Tuning a nanobody against a PemK/MazF family toxin

The target was a PemK/MazF family toxin from a type II toxin-antitoxin system: MVKRGEIYYDLRYEYPTLGNVDDKLIIILNKIYLPTQDIIAVPVATAKTSRKYNHGCNQRVGIFYLEANKDFFTNNTCVQLFVLNSGKTITEEKFQEKLNSKTMISKGILKSETIIKLVKCITDLKDDIPEFLHPFLF

The binder began as this nanobody: QVQLVESGGGLVQAGGSLRLSCAASGITFLFGVMAWYRQDPGKQRALVARIFLTGSTGYDDSVKGRFTISRDNAKNTVHLQMNSLKPEDTAVYYCNAISERDLTEYWGQGTQVTVSS

This is the structural model for those sequences.
């Protein structure tokens, strides 16, 4: 069973559209008491330099920004919450297949205080998240 | 190379309408966020409206009910329908997009909107 804030390396992360695949770090967002088998996760990326994000929630653009070395990540990192708008999930079956084949690798977990702020940011984006995901996130 | 090109700006009388368009070229992916920003002299660019991949929108309070953002993912375009224009809507408007793959941020060169009283 996965926990909210767990970080995995997905060697074949599938983007919501167009079928493109990259290796990406992802963060699990499922509420830890949900009976669901689908995994809700978002990718992260190293922050590009031309825009300054506020540390924490940038609700208008759907990015949760983590300054380098404040948590798991050693680089300035954007958690791509806007991906939740797509409604894409990973089935538990596919997630387990990736774990067994080592194309999904556990890397760590965010600090509890970061998870609290991340959950608040996701809540602020509730109207941008498809309703069918709400029981698993809130 | 990715380029964003705005069009549709110009001079219009108060109460009038304009439709801004932005076309993206040189891309092999979709944008997770597309947006319109405005810049007033001496100020930082401010968000006017944004639209996420599947069409969920957000607006600055000053334009709600008057402006409508839309996107066409097949054409990689974003539009801003600007109705009931006021002199205070006068600014340079910039198209903005954020890549869903790597958060690369792209900007157009801007289009002037001038609303006369």
């Amino acid at each position: 069973m996965v926990k909210r804030g767990e970080i995995y390396y997905d060697l074949r992360y599938e983007y919501p559209t167009l079928g493109n695949v990259d290796d990406k770090l992802i963060i699990i967002l499922n509420k830890i008491y949900l009976p669901t088998q689908d995994i809700i996760a978002v990718p992260v990326a190293t922050a590009k330099t031309s825009r300054k994000y506020n540390h924490g929630c940038n609700q208008r653009v759907g990015i949760f920004y983590l300054e380098a070395n404040k948590d798991f990540f050693t680089n300035n990192t954007c958690v791509q919450l806007f991906v939740l708008n797509s409604g894409k999930t990973i089935t538990e079956e596919k997630f387990q297949e990736k774990l067994n084949s080592k194309t999904m690798i556990s890397k760590g977990i965010l600090k509890s205080e970061t998870i609290i702020k991340l959950v608040k940011c996701i809540t602020d984006l509730k109207d941008d998240i498809p309703e069918f995901l709400h029981p698993f996130l809130f | 190379q990715v380029q964003l090109v705005e069009s549709g700006g110009g001079l219009v009388q108060a109460g009038g309408s304009l439709r801004l368009s932005c076309a993206a070229s040189g891309i092999t992916f979709l944008f997770g966020v597309m947006a319109w920003y405005r810049q007033d002299p001496g100020k930082q660019r401010a968000l006017v409206a944004r639209i996420f991949l599947t069409g969920s929108t957000g607006y600055d309070d000053s334009v709600k009910g008057r402006f409508t953002i839309s996107r066409d993912n097949a054409k990689n375009t974003v539009h801003l329908q600007m109705n009931s224009l006021k002199p205070e809507d006068t600014a340079v408007y910039y198209c903005n997009a954020i890549s869903e793959r790597d958060l690369t941020e792209y900007w157009g060169q801007g289009t002037q909107v001038t609303v006369s009283s």

The site had a hydrophobic middle and a polar rim. Target F82 lay against binder V33, F52, E100 and L103. On one side, CDR2 hydrogen-bonded to target N85 and paired binder R50 with target D128. On the other, CDR1 rested on target T17 and L18, while R101 in CDR3 paired with target D22. Residues are numbered sequentially along each chain, not by an antibody scheme.

Every structure and every verdict on binding here came from prediction, not measurement. Each trial made its swaps on the incumbent, the best design up to that point.

Trial 1, T54R+D102S, gave a better predicted binder. In CDR2, R54 gave up threonine's side-chain hydrogen bonds to target N85, but kept the backbone bond and lay against S86 as well as N85. In CDR3, D102 had only grazed target A45 and K48, and serine made no lasting contact. The longer reach of arginine may have helped, though neither swap was tested alone. This design became the incumbent.

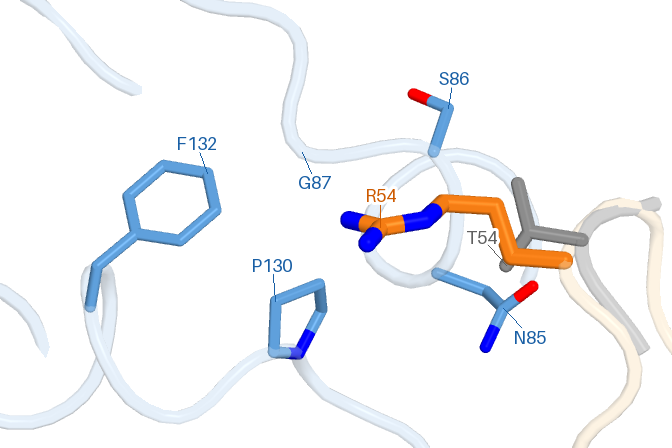
T54R beside target N85 and S86, with the old side chain gray, the new one orange and target residues blue. In every panel, a dashed line is a polar contact in that particular model; some don't hold up in repeat predictions, and the text doesn't count them.

Trial 2, F29S+S56N, was less likely to bind, by the model, and was dropped. CDR1 position 29 skimmed target L18 and N20 with either side chain. In CDR2, N56 kept serine's hydrogen bond to target N85 but traded the one to D128 for the backbone of D127. A small hydroxyl may suit that carboxylate better than an amide does.

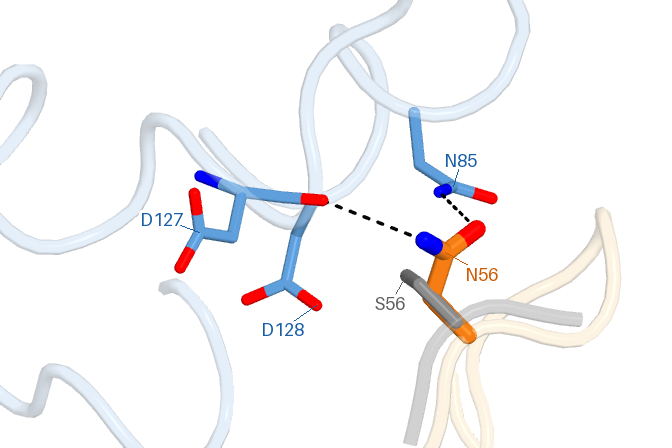
S56N with target N85, D127 and D128.

In trial 3, S56N+L103K made a far poorer predicted binder, with no reliable placement on the target. L103 of CDR3 had nestled among target A45, C78, Q80 and F82. Burying a lysine's charge in such a largely nonpolar pocket is usually costly, and that probably added to any disturbance at position 56.

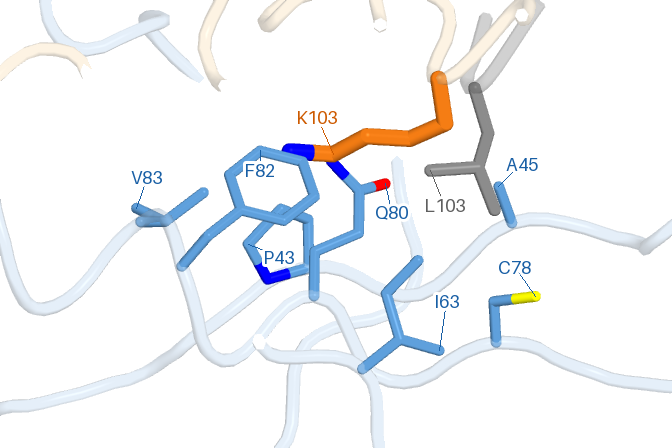
L103K, overlaid on the incumbent's pose, among target A45, C78, Q80 and F82.

Trial 4 tried F29Y+R54D and was also much less likely to bind, by the model. No dependable complex emerged. Binder F29 had been marginal, whereas R54 had lain along target N85 and S86. Aspartate would shorten that contact and bring a negative charge near target D128, a possible source of repulsion.

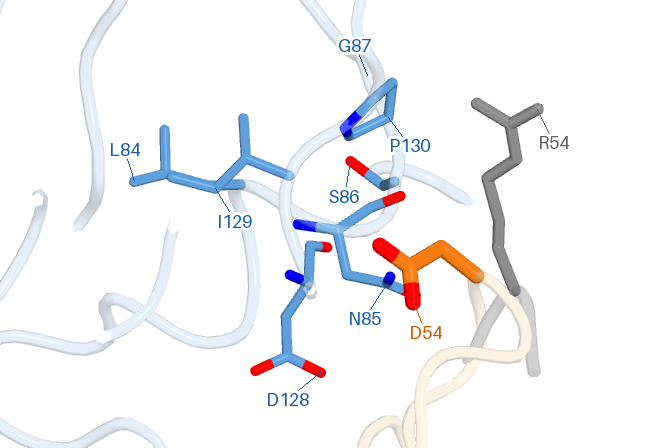
R54D, overlaid on the incumbent's pose, near target N85, S86 and D128.

With L53I+R101S, trial 5 yielded a poorer predicted binder. In CDR2, I53 preserved leucine's contacts with target T17 and N85 and added S86. S101 still touched target Y15 and made backbone hydrogen bonds, but lost arginine's salt bridge to D22 and its hold on N20. Losing that long, positive side chain seemed the likelier cause.

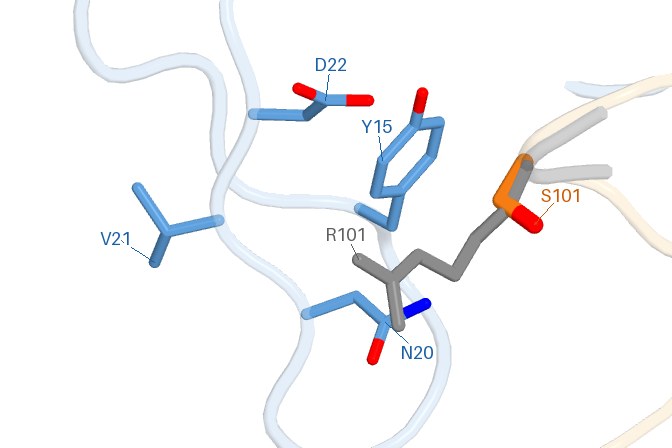
R101S with target Y15, N20 and D22.

The model rated trial 6, L30S+E100D, less likely to bind. Binder position 30 touched target T17 before and after. E100 in CDR3 had leaned on target Y15, P16 and F82 and hydrogen-bonded to T17, but D100 retained only the backbone bond to Q80. Since the charge was unchanged, those contacts appeared to depend on glutamate's extra length.

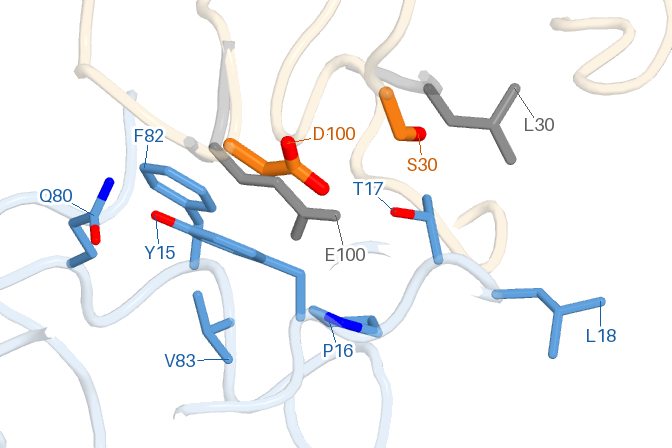
L30S+E100D with target Y15, P16, T17, Q80 and F82.

Trial 7 put T28E+G32S into CDR1 and produced a far poorer predicted binder, which could not be placed with confidence. Binder T28 had only brushed target L18 and N20, and G32 had scarcely met F82, so the contacts did not explain the drop. Glycine may have allowed a loop shape or tight fit that larger residues could not.

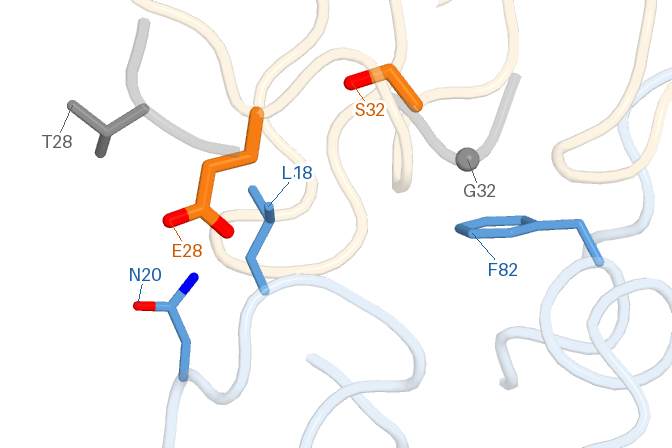
T28E+G32S, overlaid on the incumbent's pose, near target L18, N20 and F82.

V33L+R50M, in trial 8, left the nanobody much less likely to bind, by the model, and without a settled position. Binder V33 had sat against target F82, while R50 had bonded to the backbone of R60 and formed a salt bridge with D128. Methionine could supply neither polar interaction, and leucine may have crowded F82.

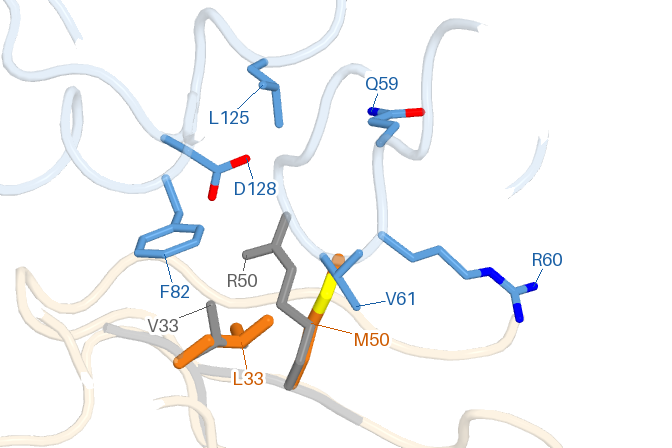
V33L+R50M, overlaid on the incumbent's pose, with target R60, F82 and D128.

Trial 9, G32Q+E100T, was a far poorer predicted binder too, and its placement was uncertain. Short, branched threonine probably could not follow glutamate across target Y15, P16, T17 and F82. Glutamine meanwhile added bulk near F82 where the binder had had no side chain.

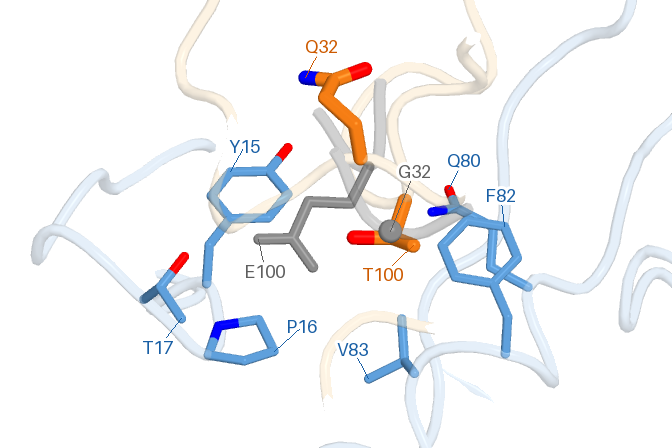
G32Q+E100T, overlaid on the incumbent's pose, with target Y15, P16, T17 and F82.

In trial 10, R54Y+E105Y made binding far less likely, by the model. Binder R54 had contacted target N85 and S86, while E105 in CDR3 had hardly reached target Y53. Rigid rings may have fitted these spots worse than flexible, charged side chains, but without a trustworthy complex the cause stayed open. The design from trial 1 remained the incumbent.

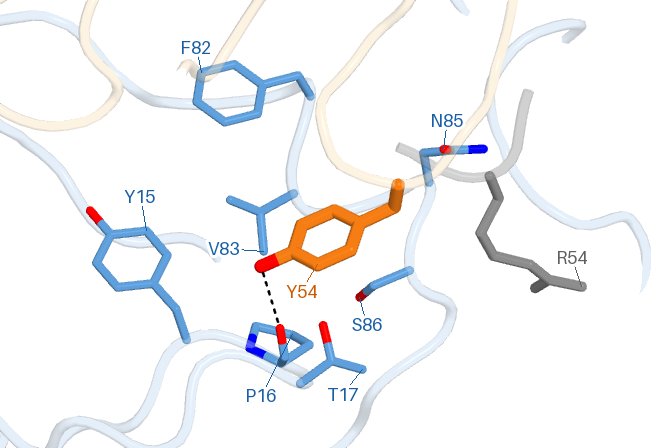
R54Y with target T17, F82, N85 and S86.

Trial 11 combined L30G+L53I and gave a better predicted binder. G30 largely let go of target T17, while nearby binder T28 gained a backbone hydrogen bond to target N20. I53 kept the backbone bond to target N85 and spread over P16, T17 and S86, where leucine had covered only T17. Glycine may have let CDR1 settle while isoleucine fitted more snugly. L53I had also appeared in the poorer design of trial 5, a reminder that a pair's outcome does not judge each member. Both swaps joined the incumbent.

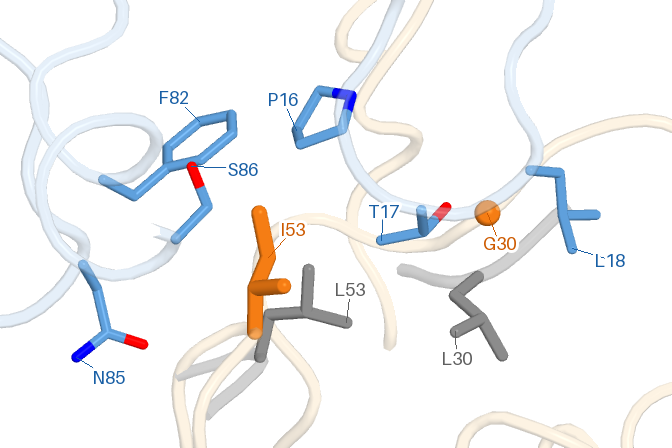
L30G+L53I with target P16, T17, L18, N85 and S86.

Trial 12, G32E+R101K, was much less likely to bind than this new incumbent, by the model. E32 pressed a charged side chain against nonpolar target F82, and binder T28 lost its bond to N20. K101 still lay on target Y15 and N20 but made no salt bridge to D22. In this design, keeping the positive charge was not enough to keep the pairing.

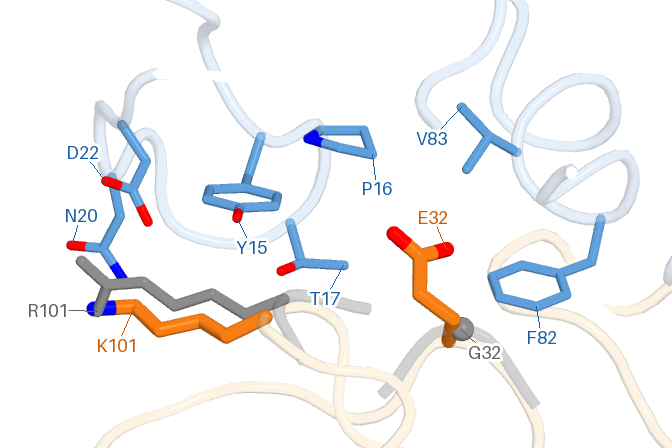
G32E+R101K with target Y15, N20, D22 and F82.

Trial 13 placed F52Y+T57M in CDR2, and the result was a far poorer predicted binder. Y52 kept phenylalanine's contacts with target V61, F82, N85 and D128 and added hydrogen bonds to the backbone of Q59, R60 and G62. However, binder R50 lost its own bond to the R60 backbone, suggesting that the hydroxyl competed with it. M57 gave up threonine's faint contact with target D128.

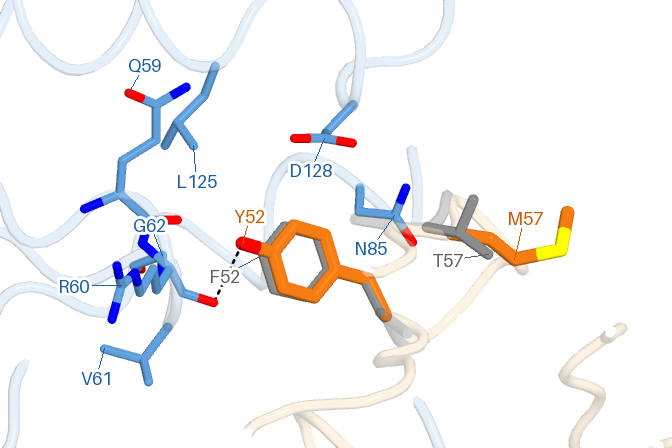
F52Y+T57M with target Q59, R60, V61, G62 and D128.

With R50W+L103Y, trial 14 was far less likely to bind, by the model. W50 rested on target R60 but lacked arginine's hydrogen bond there and its salt bridge to D128. Y103 shifted away from target A45, Q80 and F82 toward A47, T49 and Y53, and binder E100 lost its backbone bond to Q80. The ring was perhaps too large for leucine's pocket.

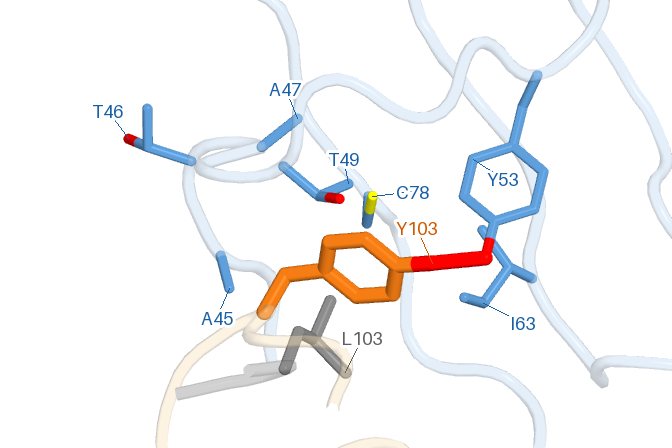
L103Y with target A45, A47, T49, Y53, I63 and C78.

Trial 15, I98D+S102D, delivered a better predicted binder. In CDR3, D98 exchanged isoleucine's contact with target V61 for a salt bridge to R51, which also gained a hydrogen bond from binder N96. D102 restored the starting residue, but now formed a salt bridge with target K48, which it had once only grazed. The acids plausibly complemented this basic loop, and the role of position 102 seemed to depend on its surroundings. Both swaps were carried forward.

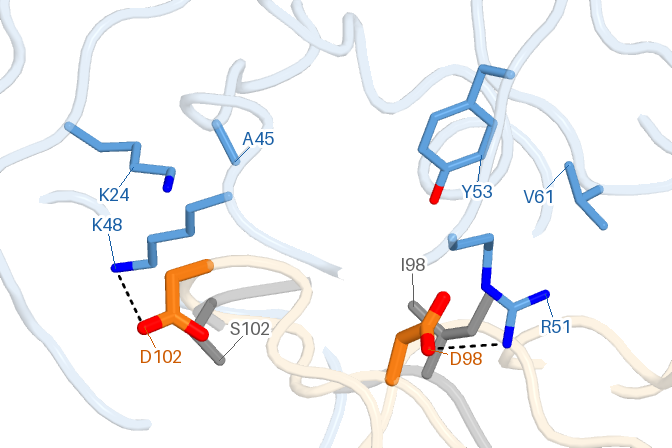
I98D+S102D with target K48, R51 and V61.

In trial 16, F52Y+N96L gave a far poorer predicted binder and was set aside. Y52 again kept the ring's contacts and bonded to the backbone of target G62. In CDR3, nonpolar L96 lost asparagine's hydrogen bond to target R51, and binder I53 also came away from F82. Either swap could have been responsible, though tyrosine at 52 had now accompanied a large drop with different partners.

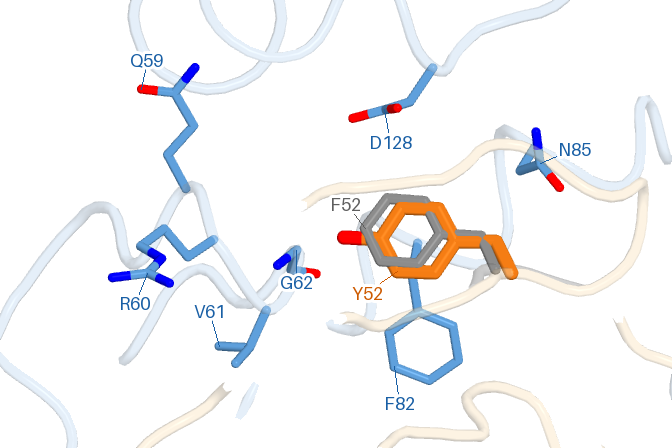
F52Y with target V61, G62, F82, N85 and D128.

The best design overall was the incumbent from trial 15, a far better predicted binder than the start. It carried L30G+L53I+T54R+I98D, with position 102 back at aspartate.

Its sequence was: QVQLVESGGGLVQAGGSLRLSCAASGITFGFGVMAWYRQDPGKQRALVARIFIRGSTGYDDSVKGRFTISRDNAKNTVHLQMNSLKPEDTAVYYCNADSERDLTEYWGQGTQVTVSS

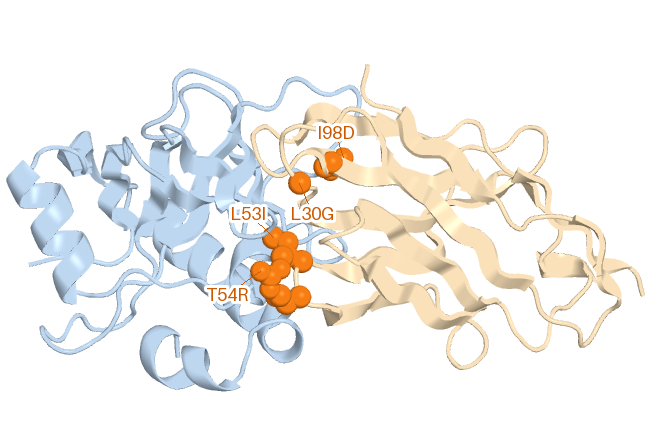
The final complex, with the target pale blue, the binder pale orange and side chains that differ from the start as orange spheres.

Because swaps came in pairs, the preferences at single positions remain inferences. At the center, the predictions favored closely fitting nonpolar side chains around target F82: binder V33, F52, I53 and L103. Around them, they favored matched charges, with binder R50 facing target D128, R101 facing D22, D102 facing K48, and D98 and E105 facing R51, supported by binder N96. They also favored the reach of binder E100 toward target Y15 and T17, R54 along N85 and S86, a small hydroxyl at 56 for D128, and glycine at binder positions 30 and 32.

The changes to avoid, by these predictions, were any side chain tried at binder position 32, an added hydroxyl at 52, a charge or large ring at 103, an acid or ring at 54, a shorter residue at 100, and replacement of R50 or R101. New hydrogen bonds did not rescue designs that gave up established salt bridges or disturbed the fit around target F82.